Researcher: The target is a DUF2594 family protein from Erwiniaceae: MSSAITTAQDVESLSKEVTCMKMLLACMLKSMGQVDAGKAILRMERQLSSLEEGEDKTQFTALLQQIKAAYLA

The starting nanobody, numbered sequentially along its chain, is: QVQLQESGGGLVQAGGSLRLSCVASGRIDSDWEMVWFRQAPGKERKFVAAIEDGETYYAESVKGRFTISRDNAKNTVHLQMNSLKPEDTAVYYCHSAHYRTLRTYWGKGTQVTVSS

Here is the predicted structure of the unmutated complex.
Amino acid sequence: MSSAITTAQDVESLSKEVTCMKMLLACMLKSMGQVDAGKAILRMERQLSSLEEGEDKTQFTALLQQIKAAYLA
Amino acid sequence: QVQLQESGGGLVQAGGSLRLSCVASGRIDSDWEMVWFRQAPGKERKFVAAIEDGETYYAESVKGRFTISRDNAKNTVHLQMNSLKPEDTAVYYCHSAHYRTLRTYWGKGTQVTVSS
Repeated sequence: MSSAITTAQDVESLSKEVTCMKMLLACMLKSMGQVDAGKAILRMERQLSSLEEGEDKTQFTALLQQIKAAYLA
Repeated sequence: QVQLQESGGGLVQAGGSLRLSCVASGRIDSDWEMVWFRQAPGKERKFVAAIEDGETYYAESVKGRFTISRDNAKNTVHLQMNSLKPEDTAVYYCHSAHYRTLRTYWGKGTQVTVSS
């Protein structure tokens, strides 16, 4: 009943896990071909444009822009 | 630098059809995505249709009624809109993005008005 993947229980550790996952996503995008990475990002932007206005859309859009910026750096 | 110009908008009765065109001023090849968005009064721009390397994608609200197509030789993308409904009333924008650089460009938009 054990899993190789676990999740931290406190906010500080969770924040570090999330930061690490964002860095991994940027690395994965850089390891893809530029066309494929671009398609992935643009597909997500289109999906976000369909969300109703609200806190979730704002937060998810900001996250995607952060990943996009890290990928383009 | 890419400039996009939409045309083909107008007033049409419900059930009617319109064909929108978007002409690019720079060379648009397979490294560029072409997308139609629309914006109803008081609303945000929303995705309508995209053509990506010959693959087509549609918002659920327009599937089966709208068809996007691309003529690379004429640097043009089209949106055939059939079975139009009053809910389709919006300014339609052409949008292009470069896959490798993620640079984007927007047209000025063309008004589509569907009367009941």

Modeller: Every structure and outcome here is a computed prediction, with no lab measurement behind it.

Researcher: True or false: with p.Glu33Arg in CDR1, the binder holds the target less well than the baseline, our starting design.

Modeller: True, it is predicted to bind less well. Glu33 forms a salt bridge with target Arg46 and rests against target Leu42, while the mutant has no reliable placement. Facing one arginine with another probably turns attraction into repulsion.

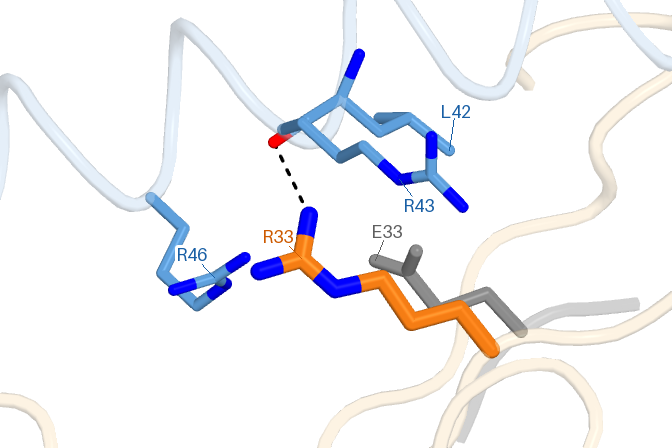
p.Glu33Arg near target Leu42, Arg43 and Arg46, with the old side chain gray, the new one orange and target residues blue. Here and below, any dashes link polar atoms that lie close in one sampled model; the text goes by what most predictions agree on, which may be fewer bonds.

Researcher: Is p.Tyr57Pro in CDR2 favourable for binding?

Modeller: It is predicted to be neutral, so the baseline stays. Tyr57 only grazes target Arg43 and Arg46, and proline still grazes Arg46, so there seems little to lose. Binder Glu44 gains a backbone hydrogen bond to target Glu53, without evident benefit.

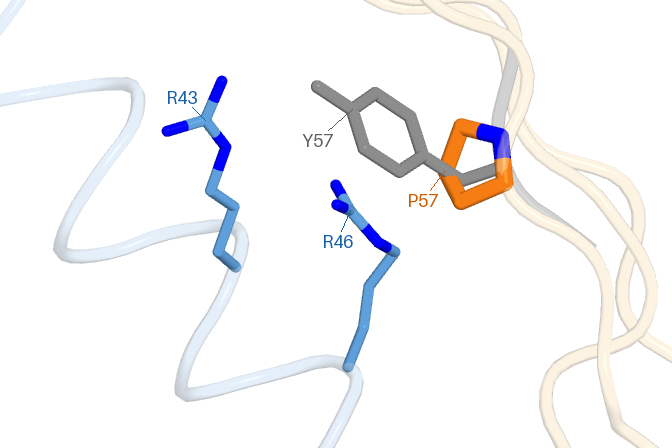
p.Tyr57Pro beside target Arg43 and Arg46.

Researcher: Would p.Ala50Tyr in CDR2, with p.Leu102Ile in CDR3, strengthen the grip?

Modeller: No, the predicted grip weakens. Ala50 sits against target Arg46, and Leu102 covers a largely hydrophobic target patch of Gly38, Ile41, Leu42, Lys68, Tyr71 and Leu72. The mutant cannot be placed confidently. Tyrosine may be too bulky or isoleucine the wrong shape, but their effects cannot be separated.

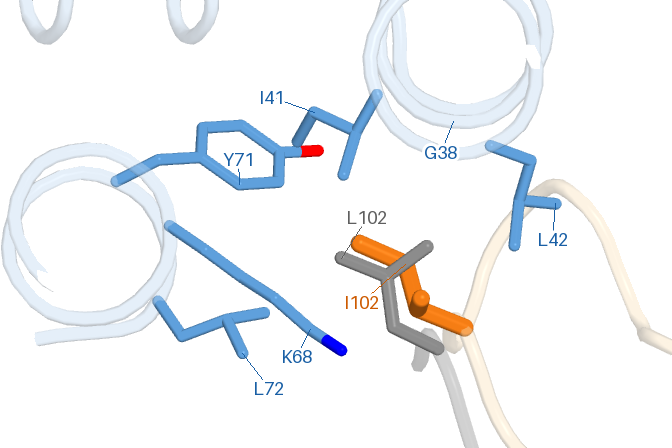
p.Leu102Ile with target Gly38, Ile41, Leu42, Lys68, Tyr71 and Leu72.

Researcher: Would a mutant with p.Tyr57Ala and, in CDR3, p.Tyr99Asn outcompete the baseline?

Modeller: No, it is expected to lose badly, and no convincing complex emerges. Tyr99 lies across target Val35, Lys39 and Leu42, a surface that small, polar asparagine may cover poorly. Position 57 tolerates proline, which points suspicion at position 99 without settling it.

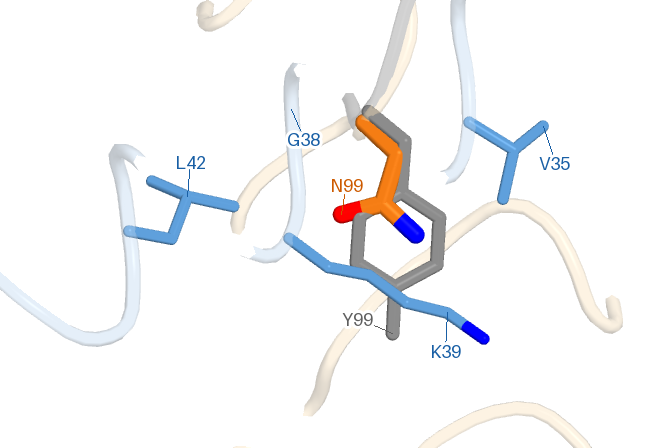
p.Tyr99Asn with target Val35, Gly38, Lys39 and Leu42.

Researcher: Are p.Asp31Glu and p.Val35Pro, both in CDR1, harmful or helpful together?

Modeller: Helpful, by prediction, and this becomes the baseline. The longer Glu31 settles against target Val35, which aspartate only brushes. Proline gives up the steady contact that binder Val35 makes with target Arg46, while binder Arg100 gains a hydrogen bond to target Gln34. Extra reach or a stiffer backbone could each contribute.

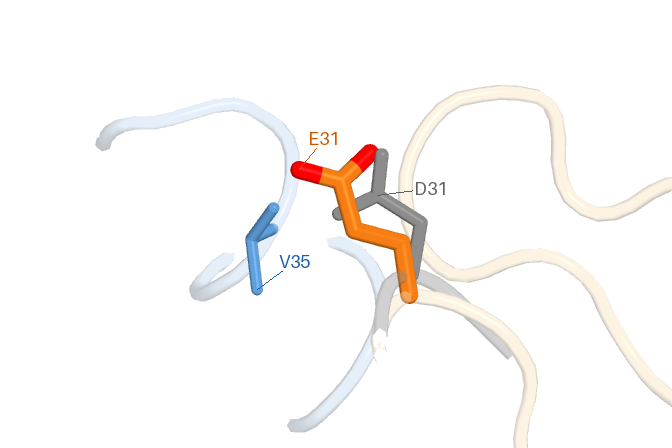
p.Asp31Glu beside target Val35.

Researcher: Is p.Leu102Gln an upgrade?

Modeller: No, a predicted downgrade. Glutamine still meets target Ile41, Leu42, Lys68 and Leu72 but leaves Gly38, and binder Glu33 slips off target Leu42. A polar amide probably suits this greasy patch poorly.

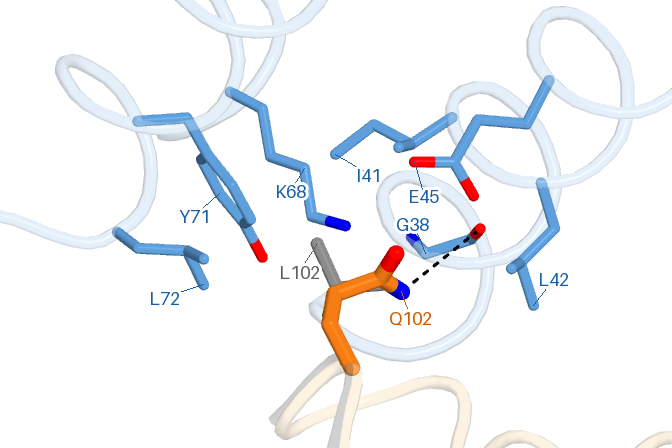
p.Leu102Gln among target Gly38, Ile41, Leu42, Glu45, Lys68, Tyr71 and Leu72.

Researcher: True or false: with p.Leu102Phe, the binder no longer matches the baseline's hold.

Modeller: False; predicted binding improves, making this the new baseline. Phenylalanine keeps leucine's contacts and adds target Tyr71, which leucine misses in the preceding baseline. The broader hydrophobic ring seems to fill the patch better.

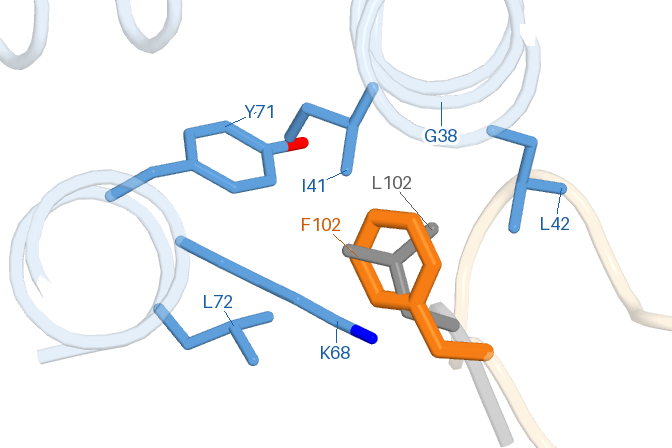
p.Leu102Phe against target Gly38, Ile41, Leu42, Lys68, Tyr71 and Leu72.

Researcher: Is p.Glu52Asp in CDR2, with p.Phe102Leu, a favourable change?

Modeller: No, it is predicted to be strongly unfavourable. Glu52 forms salt bridges with target Arg43 and Arg46, whereas the shorter aspartate pairs with Lys39 and Arg43. Leucine touches the same target residues as phenylalanine but undoes the previous gain. Losing both the ring and a bridge to Arg46 may explain the drop.

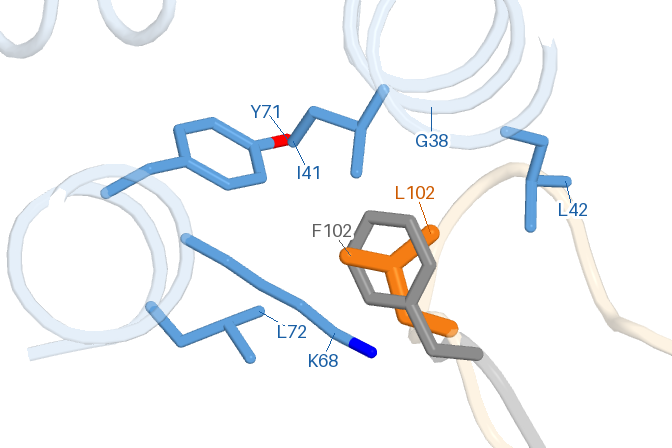
p.Phe102Leu against target Gly38, Ile41, Leu42, Lys68, Tyr71 and Leu72.

Researcher: Would p.Glu33Gln with p.Tyr57Arg tighten the hold?

Modeller: No, the modelled hold is much weaker, with no dependable placement. Glutamine lacks the charge for Glu33's bridge to target Arg46, and arginine puts a positive charge where Tyr57 now leans on target Arg43. Either could hurt on so basic a surface.

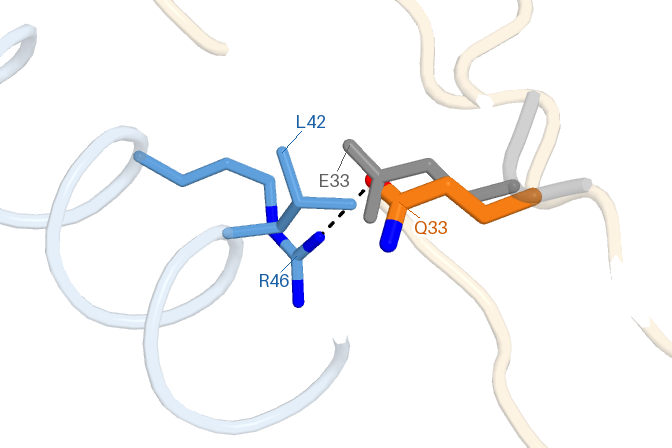
p.Glu33Gln near target Leu42 and Arg46.

Researcher: Would the p.Tyr99Arg mutant outcompete the baseline?

Modeller: No, it is predicted to lose by a wide margin. Tyr99 covers target Val35, Gly38, Lys39 and Leu42, and with arginine the complex becomes uncertain. A positive charge beside target Lys39 is a plausible cause.

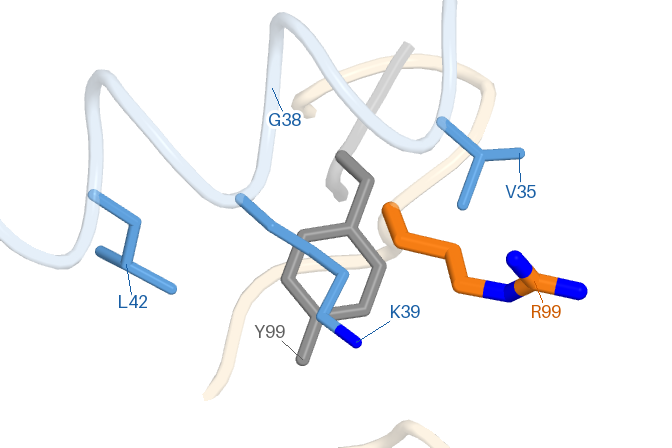
p.Tyr99Arg with target Val35, Gly38, Lys39 and Leu42.

Researcher: Is p.Pro35Ala harmful or helpful to the complex?

Modeller: Harmful, according to the prediction. In this baseline Pro35 does rest on target Arg46, while alanine makes no lasting contact. Proline's ring may supply both packing and a useful backbone shape.

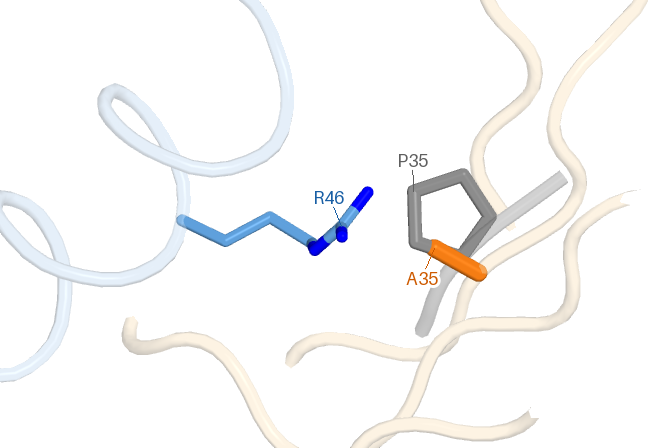
p.Pro35Ala beside target Arg46.

Researcher: Is p.Ala50Ser with p.Tyr99Val an upgrade?

Modeller: Yes, a predicted upgrade, and both carry into the baseline. Serine only skims target Arg46, and valine keeps target Val35 and Lys39 while giving up Gly38 and Leu42. Some neighbouring contacts also go, but binder Glu33 now packs against target Arg46, binder Phe47 meets target Ser50, and binder Tyr57 hydrogen-bonds to target Arg43. The binder may be seating itself better, though neither replacement can take sole credit.

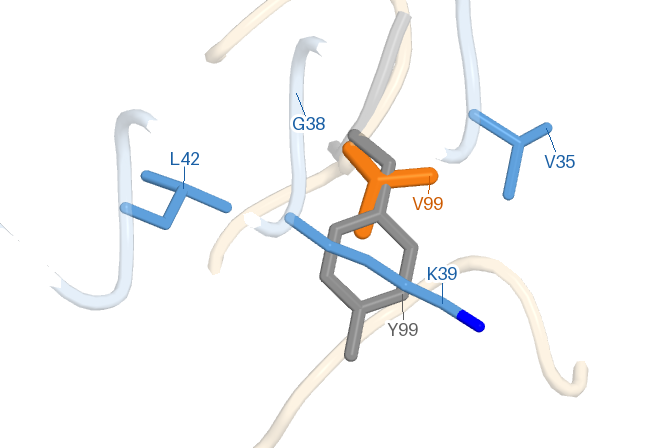
p.Tyr99Val with target Val35, Gly38, Lys39 and Leu42.

Researcher: True or false: with p.Val99Tyr and p.Phe102Leu, the binder falls behind the baseline.

Modeller: True, predicted binding is far poorer. Tyrosine regains target Leu42, but leucine loses target Tyr71. Binder Glu33 and Pro35 stop packing against target Arg46, and binder Phe47 leaves target Ser50. Binder Ser50 evidently cannot sustain the gains with these two earlier residues restored.

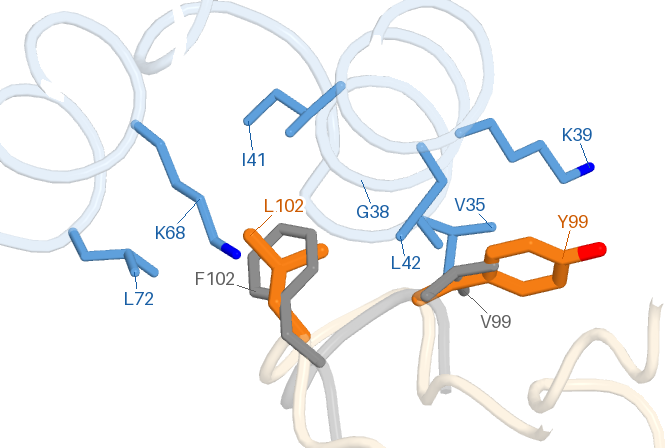
p.Phe102Leu and p.Val99Tyr with target Val35, Gly38, Lys39, Ile41, Leu42, Lys68 and Leu72.

Researcher: Does p.Phe102Trp favour binding?

Modeller: No, the prediction is unfavourable. Tryptophan touches the same target residues as phenylalanine, so the contacts do not explain it. The larger ring may simply fit less comfortably.

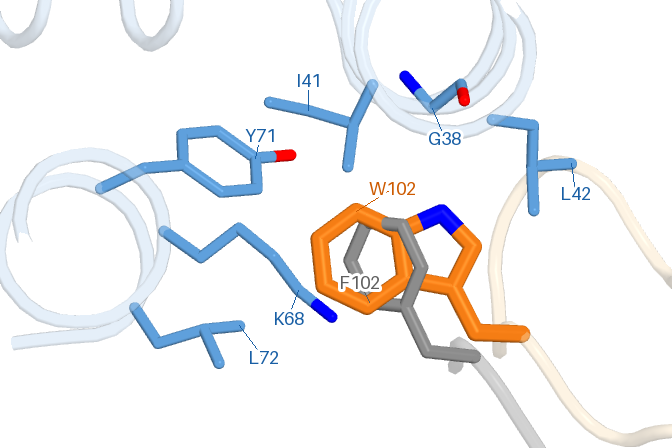
p.Phe102Trp against target Gly38, Ile41, Leu42, Lys68, Tyr71 and Leu72.

Researcher: Would p.Glu31Phe, with p.Arg100Tyr in CDR3, strengthen the grip?

Modeller: No, the computed grip weakens sharply. Phe31 loses glutamate's now faint contact with target Val35. Tyr100 lies against target Gln34 and Val35 but lacks arginine's hydrogen bond to Gln34. Binder Trp32 moves onto target Lys39, Leu42 and Arg43, while hydrogen bonds from binder Phe47 and Tyr57 disappear, suggesting a wider rearrangement.

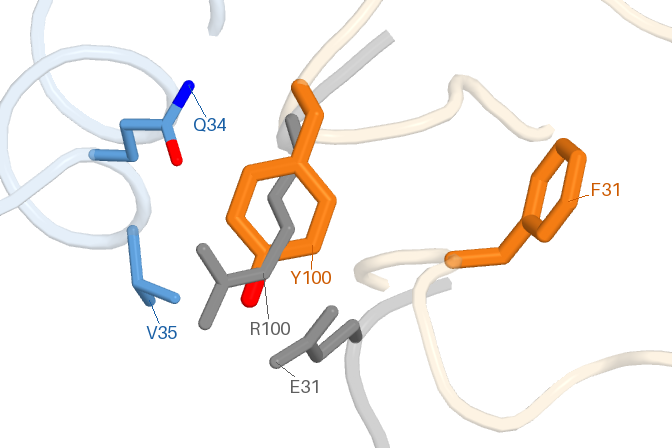
p.Arg100Tyr and p.Glu31Phe near target Gln34 and Val35.

Researcher: Would p.Glu31Leu alone outcompete the baseline?

Modeller: No, it is expected to lose heavily. Leucine makes no steady contact, and binder Trp32 again moves onto the target. Salt bridges break between binder Glu33 and target Arg46, and between the binder's framework Glu44 and target Lys57. Although Glu31 hardly touches the target, its polar, charged side chain may keep CDR1 suitably arranged.

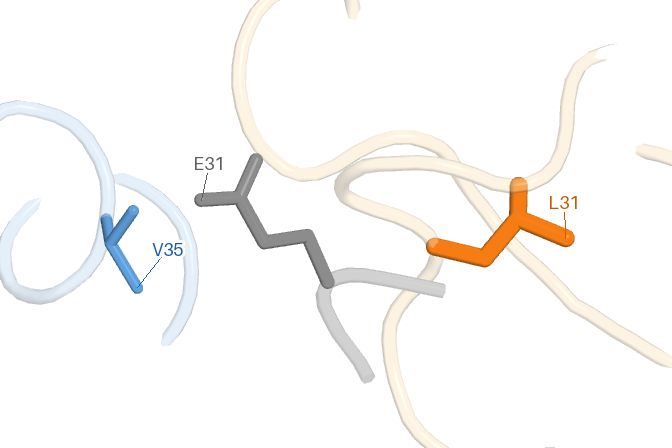
p.Glu31Leu near target Val35.

Researcher: Is p.Val99Arg harmful or helpful?

Modeller: It is predicted to be harmful. Arginine keeps valine's contacts with target Val35 and Lys39 but brings its charge close to that lysine, and binder Phe47 loses target Ser50. Repulsion would fit both arginine mutants at this position.

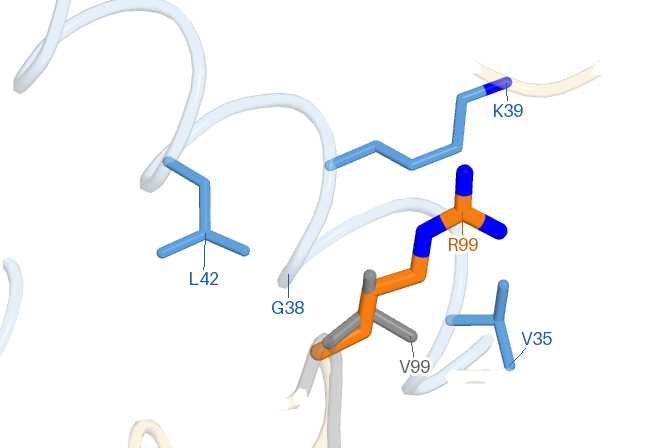
p.Val99Arg with target Val35, Gly38, Lys39 and Leu42.

Researcher: Which design is best overall?

Modeller: The one carrying p.Asp31Glu, p.Val35Pro, p.Ala50Ser, p.Tyr99Val and p.Leu102Phe. It is predicted to bind far better than the start, with moderate confidence in its interface.

Its sequence is: QVQLQESGGGLVQAGGSLRLSCVASGRIDSEWEMPWFRQAPGKERKFVASIEDGETYYAESVKGRFTISRDNAKNTVHLQMNSLKPEDTAVYYCHSAHVRTFRTYWGKGTQVTVSS

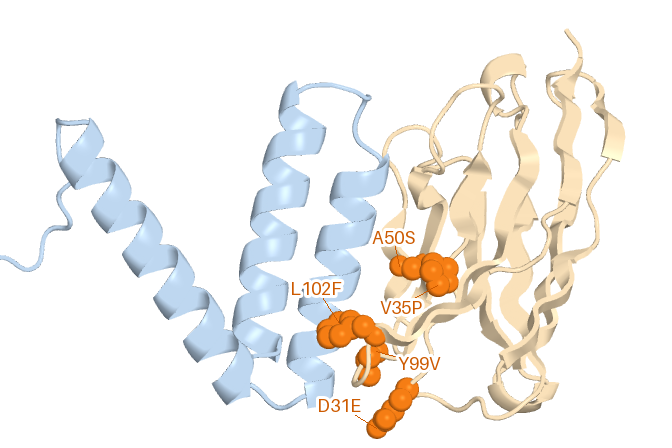
The final complex, with the target pale blue, the binder pale orange and side chains that differ from the start as orange spheres.

Researcher: What does this target want from a binder?

Modeller: The predictions favour acidic side chains facing its basic helix: binder Glu33 and Glu52 at target Arg46, Glu52 also at Arg43, and Asp53 at Lys39. Binder Glu44 pairs with target Lys57, though neither Glu44 nor Asp53 is varied here.

On the hydrophobic patch around target Ile41, Leu42, Tyr71 and Leu72, they favour phenylalanine at binder position 102 over leucine, glutamine or tryptophan. Elsewhere in the binder, they favour Glu31, Pro35 against target Arg46, and the compact pair of Ser50 and Val99. The best design also retains Arg100's hydrogen bond to target Gln34.

They disfavour positive charge at binder positions 33 and 99 and hydrophobic residues at 31. Shortening Glu52 or enlarging position 50 also looks risky, although each appears only alongside another replacement.